The target is a bacterial DUF5678 domain-containing protein, possibly a single domain of it, and the binder is a nanobody. Every structure and binding effect described here comes from computational prediction rather than measurement.

Target sequence: MPDSSRIISGKKFMWDGVVYPTQEEAQGVVEKYRKDNFEVESEEEENQFLVYTRRAVKEIVLDGKPPA

Starting nanobody, numbered sequentially along its chain: EVQLLESGGGLVQAGDSLRLSCAASGRTSSIDEMGWFRQAPGKEREFVAAINLIIDTTYYADSVKGRFTISRDNAKNTVYLQMNSLKPEDTAIYYCAASREIINLRNQPTPDYDYWGQGTQVTVSS

Structure prediction before any mutation:
Amino acid sequence: MPDSSRIISGKKFMWDGVVYPTQEEAQGVVEKYRKDNFEVESEEEENQFLVYTRRAVKEIVLDGKPPA
Amino acid sequence: EVQLLESGGGLVQAGDSLRLSCAASGRTSSIDEMGWFRQAPGKEREFVAAINLIIDTTYYADSVKGRFTISRDNAKNTVYLQMNSLKPEDTAIYYCAASREIINLRNQPTPDYDYWGQGTQVTVSS
């Protein structure tokens, strides 16, 4: 069972829950995530490809509340 | 803040079809996954279907595969659940849920998801 998350360079990445059967399929998905401002790391494990994503910070202020 | 509003529930007969809608409003650009859960009287809430809004990958509970289809309408920030070949055991309150992260909603049975709708009743009579 692939890990649900990974720490990469001090940042938490989440598995998208899909095991891709080919590198081409995984790379197509990686491109889609990156167009939507995700940081993406792909891994190959025994001819299975996993994609771990992390959404880049989109806003400095969460939920419209200013920081204290 | 995000609000989820379900619609489309009702009373139908076994074998009928029904389409649920979940409209998201507010800060909808922060939502990465949406899905449906259901709860029958006296039972725990269970996963039904989910969609990854970034890559459009869909996930289904085994009990609904081949009968239910989740989809979305990008223009309206709406997800749909098309329910075909309904059975009495599909009777439940159906809840829309959303997450600000890709977290695989199908594996998240807890009530601690970011956003939930109030639910819509689906009743299937035999």

The site includes a target helix bearing Val29, Lys32, Tyr33 and Asp36, and loops bearing Asp16, Gly17, Val18, Phe38 and Arg55. In the nanobody's CDR2, Ile54 and Ile55 lie against the helix, Asn52 hydrogen-bonds to target Tyr33, and Thr57 and Tyr59 meet target Val18, with Tyr59 also bonding to the target's Asp16 backbone. CDR1 Asp32 forms a salt bridge with target Arg55. In CDR3, Ile102 touches target Asp16, Tyr33 and Phe38, and Arg106 bonds to the target's Gly17 backbone.

## Variant 1

It would seem that p.Asp32Ser + p.Arg100Gln leaves predicted affinity much higher than the starting design's. In CDR1, Ser32 trades the salt bridge to target Arg55 for a hydrogen bond and rests against target Phe38. In CDR3, Arg100 has no stable contact, whereas Gln100 makes backbone-mediated hydrogen bonds with target Arg55 and Glu59 and lies along Lys58 and Glu59. The pose shifts, bringing framework Arg45 and Tyr95 to target Pro67.

Removing a positive charge near target Arg55 and Lys58 plausibly helps, though this variant cannot separate the two replacements. Both carry forward into the current lead.

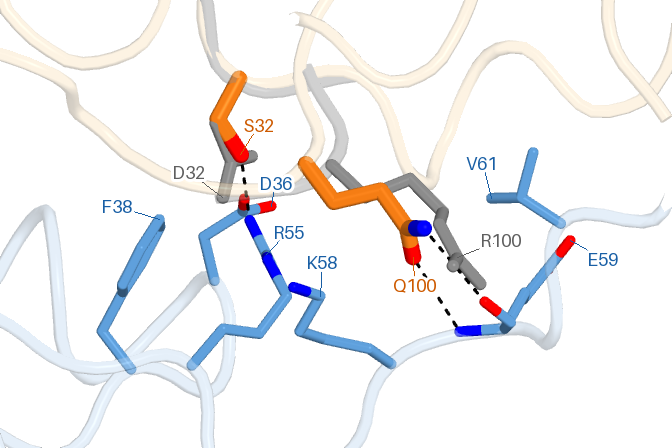
Replacements p.Asp32Ser + p.Arg100Gln, with the old binder laid onto the new pose, old side chains in gray, new ones in orange, and target residues including Phe38, Arg55, Lys58 and Glu59 in blue. In every panel, a dashed line is a polar contact in that particular model; the description keeps to bonds found in a majority of the models.

## Variant 2

Following p.Asn104Asp, the complex is predicted to be more stable. In CDR3, Asn104 touches target Trp15 and Gly17, while Asp104 touches only Gly17, so the contacts do not explain the gain. The shape hardly changes, which suggests an effect of the added negative charge. Asp104 joins Ser32 and Gln100 in the current lead.

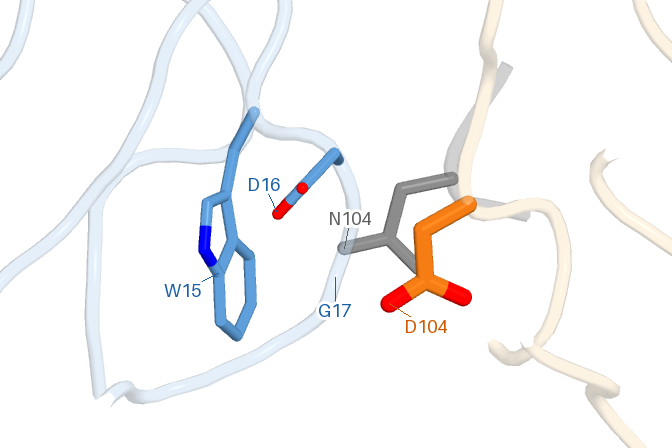
Replacement p.Asn104Asp beside target Trp15, Asp16 and Gly17.

## Variant 3

Relative to the current lead, p.Gln100Arg + p.Asp114Glu seems to disfavor modelled complex formation. Arg100 keeps the backbone bond to target Arg55, but sets a like charge beside it and gives up target Lys58 and Glu59. Further along CDR3, the longer Glu114 loses the contact that Asp114 makes with target Val61, as does neighboring Tyr115. Either replacement could be responsible, and neither is kept.

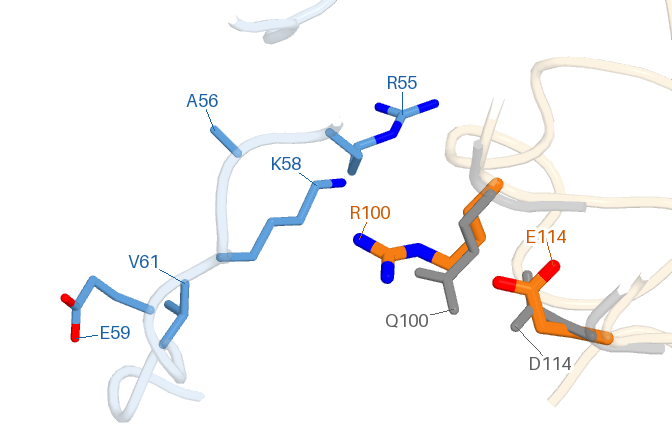
Replacements p.Gln100Arg + p.Asp114Glu near target Arg55, Lys58, Glu59 and Val61.

## Variant 4

It would seem that p.Gln100Arg + p.Glu101Met leaves predicted affinity much lower. The lead's Glu101 forms a salt bridge with target Lys58, bonds to the Arg55 backbone, and lies against both residues and Met14. Uncharged Met101 only grazes target Met14, while Arg100 retains just its backbone bond. Together, the replacements probably undo CDR3's hold on this basic stretch of the target.

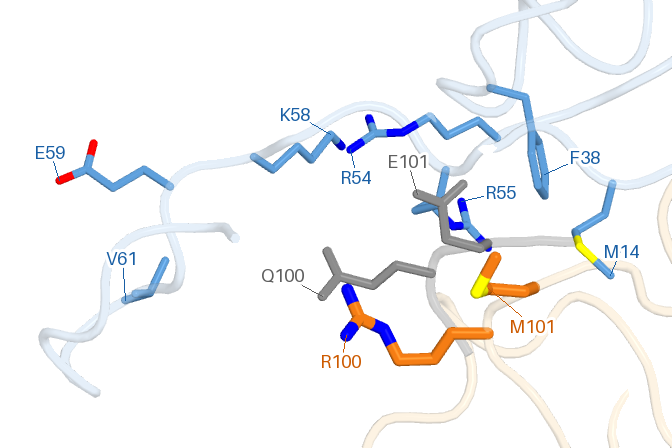
Replacements p.Gln100Arg + p.Glu101Met near target Met14, Arg55, Lys58 and Glu59.

## Variant 5

Following p.Ser32Leu + p.Gln100Arg, the modelled complex is far less stable. Leu32 still meets target Phe38 but has no hydroxyl to bond with Arg55, and Arg100 again brings positive charge near that arginine. The pose shifts, and framework contacts with target Pro66 and Pro67 disappear. Disturbing two partners of target Arg55 at once may account for the drop.

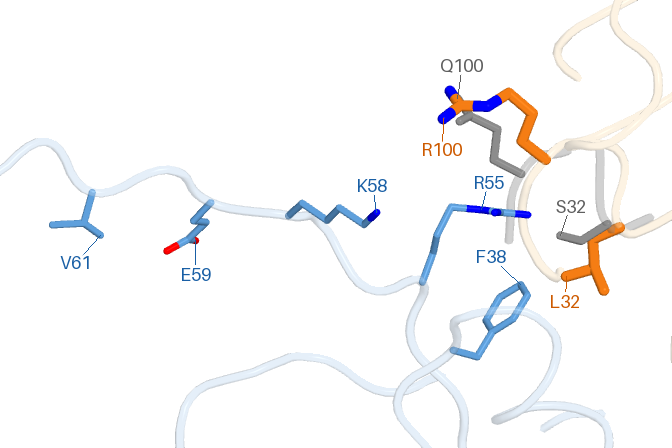
Replacements p.Ser32Leu + p.Gln100Arg near target Phe38, Arg55, Lys58 and Glu59.

## Variant 6

Compared with the current lead, p.Ser32Thr seems to strongly disfavor complex formation in the model. Like serine, Thr32 touches target Phe38 and hydrogen-bonds to Arg55, so the contacts offer no explanation. Its extra methyl group may fit poorly in a tight space.

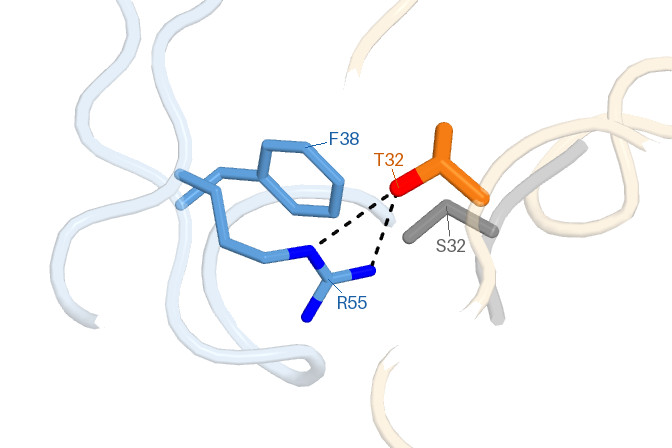
Replacement p.Ser32Thr beside target Phe38 and Arg55.

## Variant 7

It would seem that p.Ile102Thr leaves computed affinity much lower. The lead's Ile102 sits against target Asp16 and Phe38; the smaller, polar threonine loses both and hydrogen-bonds to target Thr53. That bond apparently cannot repay the lost nonpolar packing against an aromatic ring.

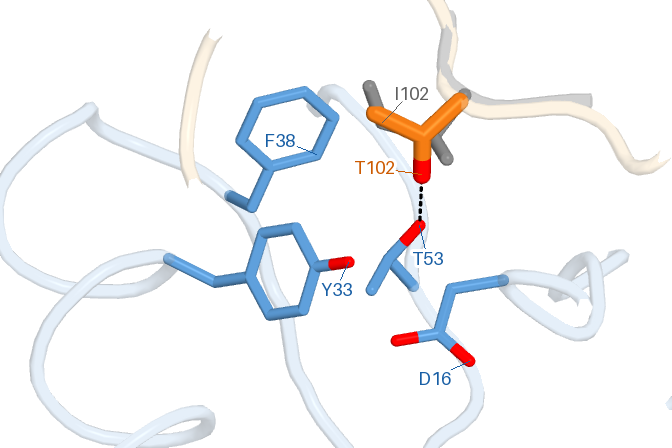
Replacement p.Ile102Thr among target Asp16, Tyr33, Phe38 and Thr53.

## Variant 8

Following p.Ile102Met + p.Ile103Tyr, the complex is predicted to be far less stable. Met102 keeps target Asp16 and Phe38 and adds Tyr33, while Tyr103 meets target Met14 as isoleucine does. Nearby, however, binder Glu101 loses its hold on target Arg55, and framework Trp116 leaves target Lys65. The longer side chains may displace CDR3, though neither can be singled out.

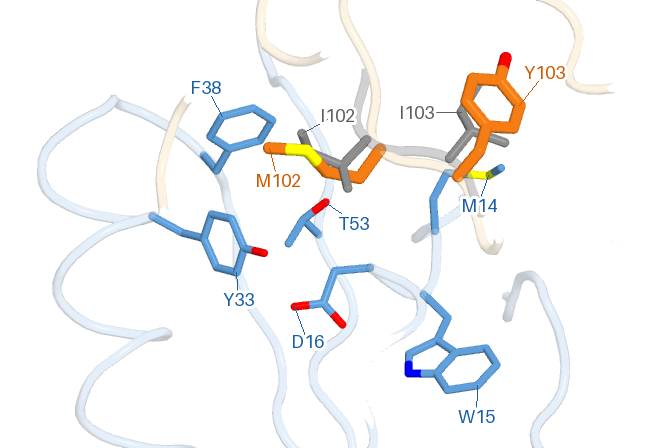
Replacements p.Ile102Met + p.Ile103Tyr near target Met14, Asp16, Tyr33 and Phe38.

## Variant 9

Relative to the current lead, p.Arg27Thr + p.Ser30Tyr seems to leave predicted complex formation about the same. Both original CDR1 residues touch target Glu59. Thr27 now hydrogen-bonds to it, and Tyr30 reaches Lys58 as well, but the binder's Glu1 comes near the like-charged Glu59. Gains and costs may cancel, and the lead is unchanged.

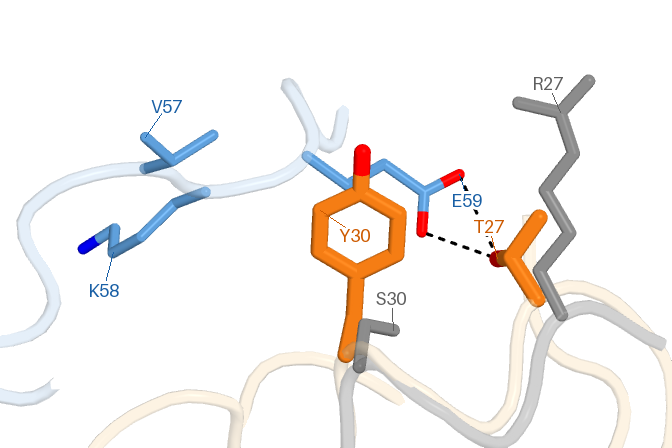
Replacements p.Arg27Thr + p.Ser30Tyr beside target Val57, Lys58 and Glu59.

## Variant 10

It would seem that p.Asp104Tyr leaves predicted affinity lower. Tyr104 adds target Trp15 to the existing Gly17 contact, but binder Arg106 loses its bond to the target's Gly17 backbone. Aspartate now outperforms both asparagine and tyrosine, suggesting that a small acidic side chain matters more here than touching the tryptophan.

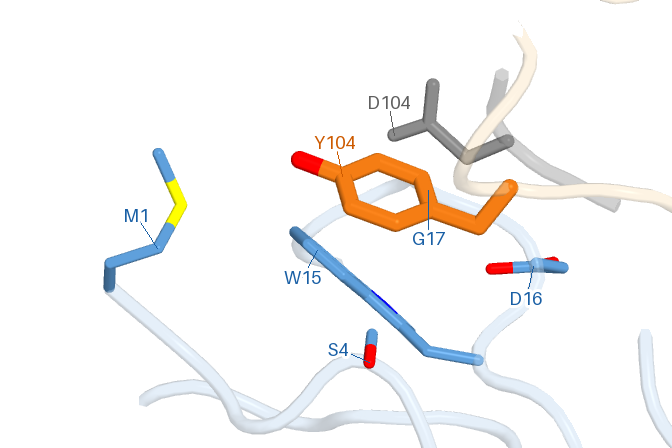
Replacement p.Asp104Tyr near target Ser4, Trp15, Asp16 and Gly17.

## Variant 11

Following p.Gln100Arg alone, the modelled complex is less stable. Arginine keeps the backbone bond to target Arg55 and presses against that like-charged residue, abandoning glutamine's contacts with Lys58 and Glu59. Binder Glu101 also loses packing with target Lys58, and the framework loses contacts with Pro66 and Pro67. This isolates position 100 and supports glutamine as a contributor to the gain in variant 1.

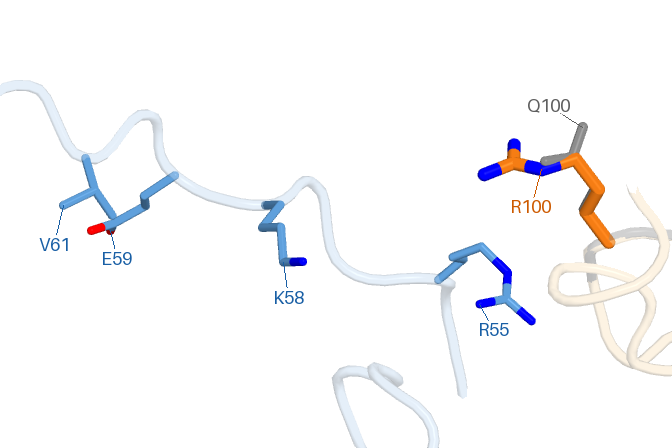
Replacement p.Gln100Arg near target Arg55, Lys58, Glu59 and Val61.

## Variant 12

Against the current lead, p.Asp114Thr + p.Tyr115Phe seems to disfavor modelled complex formation. Both CDR3 positions touch target Val61 before and after, so the contacts leave the decline unexplained. The lost negative charge or the tyrosine's hydroxyl could matter.

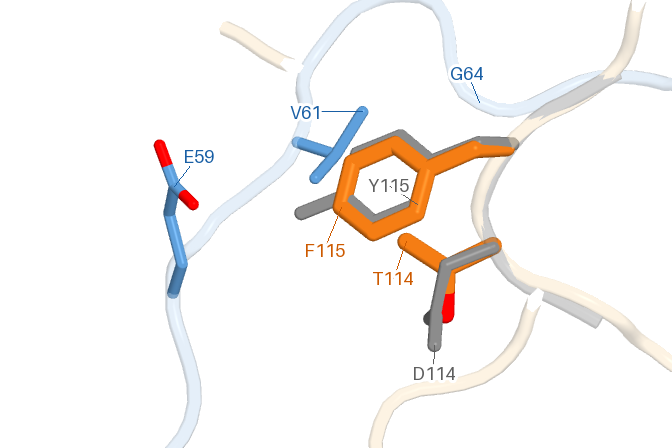
Replacements p.Asp114Thr + p.Tyr115Phe near target Glu59, Val61 and Gly64.

## Variant 13

It would seem that p.Ser30Arg + p.Asn52Lys leaves predicted affinity much lower. Arg30 exchanges serine's contact with target Glu59 for contacts with Arg55, Val57 and Lys58. In CDR2, Lys52 bonds to the target's Asp16 backbone in place of asparagine's bond to Tyr33. Meanwhile, binder Ser32 and Tyr59 lose their hydrogen bonds to target Arg55 and Asp16. The long, positive side chains appear to disrupt more than they add.

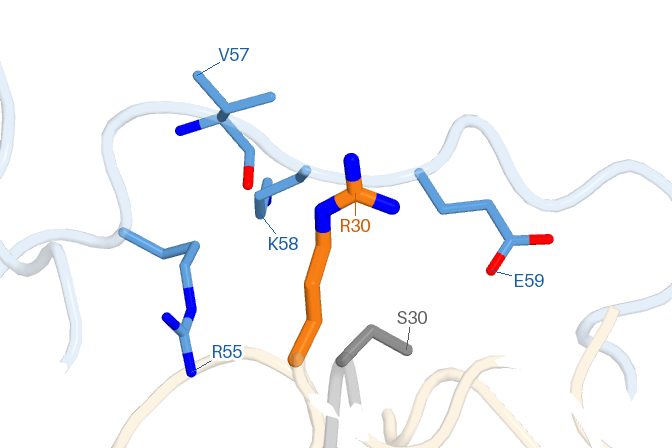
Replacement p.Ser30Arg near target Arg55, Val57, Lys58 and Glu59.

## Variant 14

Following p.Gln108Thr + p.Asp114Asn, the complex is computed to be less stable. In CDR3, Thr108 loses glutamine's marginal contact with target Ser4, while Asn114 stays against target Val61. Such small contact changes explain little. As in variant 12, a negative charge is removed from position 114, a possible but unisolated cause.

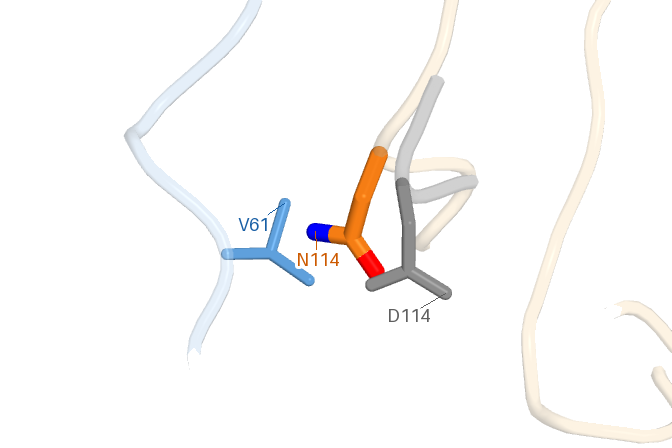
Replacement p.Asp114Asn beside target Val61.

## Variant 15

Relative to the current lead, p.Arg27Asp + p.Tyr59Arg seems to strongly disfavor predicted complex formation. Asp27 loses arginine's contact with target Glu59, perhaps because both are acidic. Arg59 merely brushes target Asp16 and Gly17, forfeiting tyrosine's bond to the Asp16 backbone. The pose shifts, and contacts with target Pro66 and Pro67 are lost. Either replacement may drive the decline.

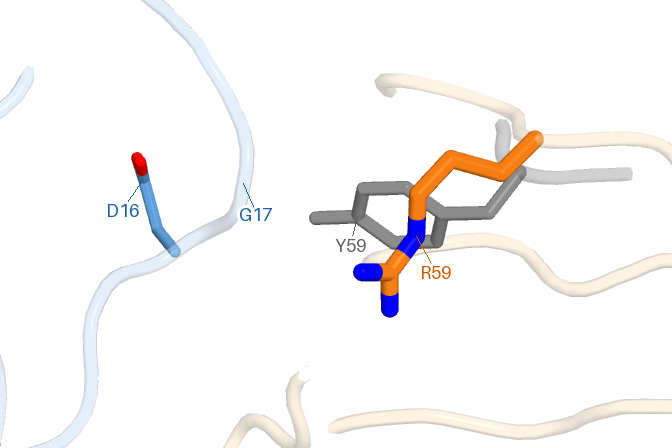
Replacement p.Tyr59Arg beside target Asp16 and Gly17.

## Variant 16

It would seem that p.Ser30Phe + p.Tyr59Ile leaves modelled affinity lower. Phe30 keeps target Glu59, adds Val57 and bonds through its backbone to Arg55. Ile59, lacking tyrosine's reach and hydroxyl, makes no lasting target contact. Since variant 9 accommodates an aromatic residue at position 30, the lost bond to target Asp16 is the likelier cause.

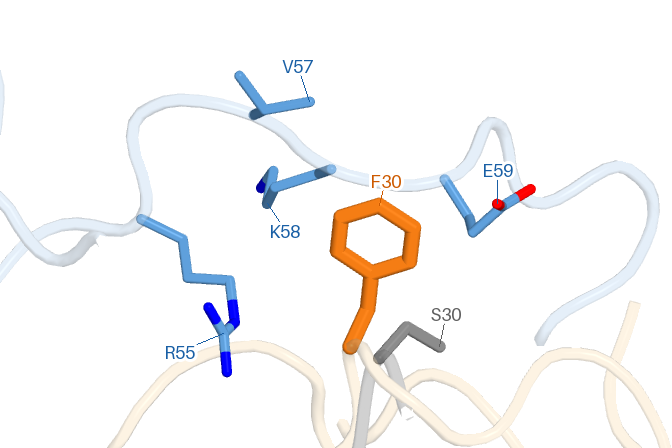
Replacement p.Ser30Phe near target Arg55, Val57, Lys58 and Glu59.

## Variant 17

Following p.Ser32Leu alone, the predicted complex is far less stable. Leucine retains target Phe38 but loses the hydrogen bond to Arg55. The pose shifts, costing binder Gln100 its contact with target Lys58 and the framework its contacts with Pro66 and Pro67. Threonine keeps the hydrogen bond yet also fares badly, so limited room is the more consistent inference.

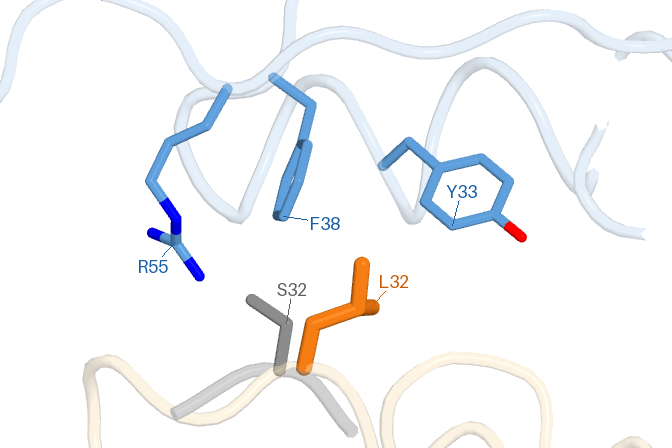
Replacement p.Ser32Leu near target Tyr33, Phe38 and Arg55.

## Variant 18

Compared with the current lead, p.Gln100Asn + p.Gln108Pro seems to strongly disfavor complex formation in the model. Asn100, one methylene shorter than glutamine, keeps the backbone bond to target Arg55 but loses Lys58 and Glu59. Pro108 gives up a faint contact with target Ser4 and may constrain CDR3. Neutrality alone may not suffice at position 100, although the proline clouds that reading.

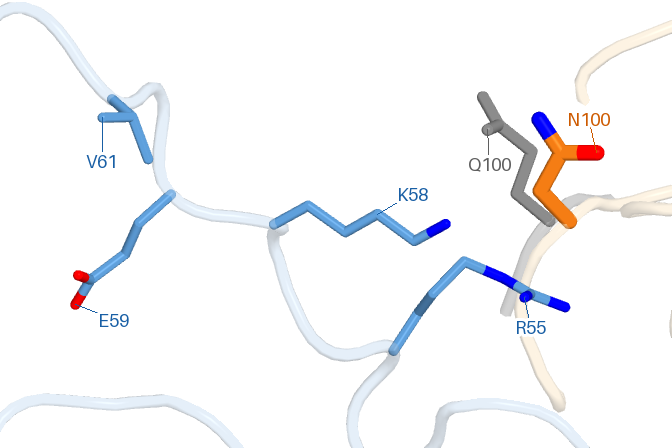
Replacement p.Gln100Asn near target Arg55, Lys58, Glu59 and Val61.

## Variant 19

It would seem that p.Glu101Trp leaves predicted affinity much lower. Tryptophan lies against target Arg54 and Arg55 but loses glutamate's salt bridge to Lys58, bond to the Arg55 backbone and contact with Met14. The pose shifts, and the framework again loses contacts with target Pro66 and Pro67. Together with the methionine in variant 4, this suggests that hydrophobic bulk cannot stand in for the carboxylate.

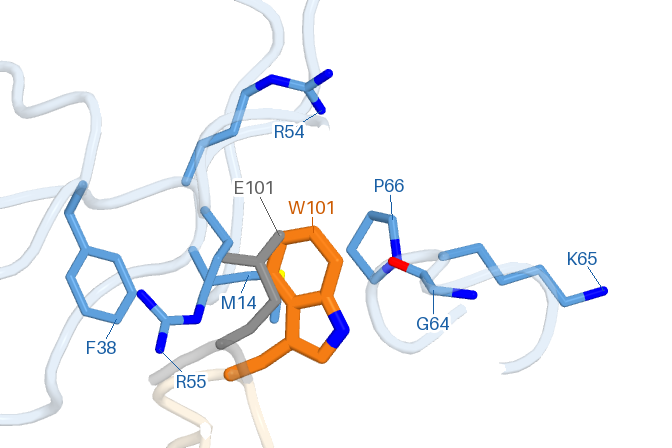
Replacement p.Glu101Trp near target Met14, Phe38, Arg54 and Arg55.

## What the target asks of a binder

The best design overall is variant 2, carrying p.Asp32Ser + p.Arg100Gln + p.Asn104Asp. It is predicted to bind far better than the starting nanobody, with a confidently modelled interface.

Final sequence: EVQLLESGGGLVQAGDSLRLSCAASGRTSSISEMGWFRQAPGKEREFVAAINLIIDTTYYADSVKGRFTISRDNAKNTVYLQMNSLKPEDTAIYYCAASQEIIDLRNQPTPDYDYWGQGTQVTVSS

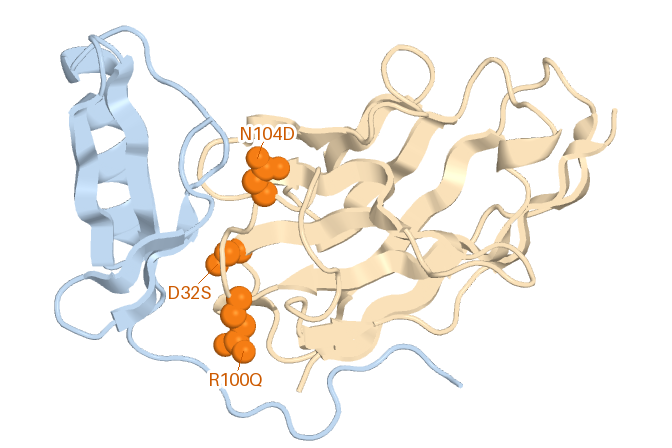
The whole final complex, with the target in pale blue, the binder in pale orange and side chains that differ from the start as orange spheres.

Facing target Arg55, Lys58 and Glu59, the predictions favor a small serine at binder position 32, a neutral glutamine with enough reach at 100, and glutamate at 101. They also favor nonpolar isoleucine at 102 against target Phe38, and a small acidic residue at 104 beside target Gly17.

Evidence from paired replacements, which is weaker, supports keeping binder Asn52 and Tyr59 for their hydrogen bonds, and Asp114 and Tyr115 beside target Val61. Binder Ile54 and Ile55 cover the target's helix but are never varied. Framework contacts with target Pro66 and Pro67 vanish in many weaker variants and seem worth preserving, while binder positions 27 and 30 tolerate at least one alternative pair.

The predictions argue against extra bulk at binder position 32, arginine at 100, hydrophobic residues at 101, a small polar residue at 102 and tyrosine at 104. They also give little reward for a new contact that comes at the cost of established hydrogen bonds.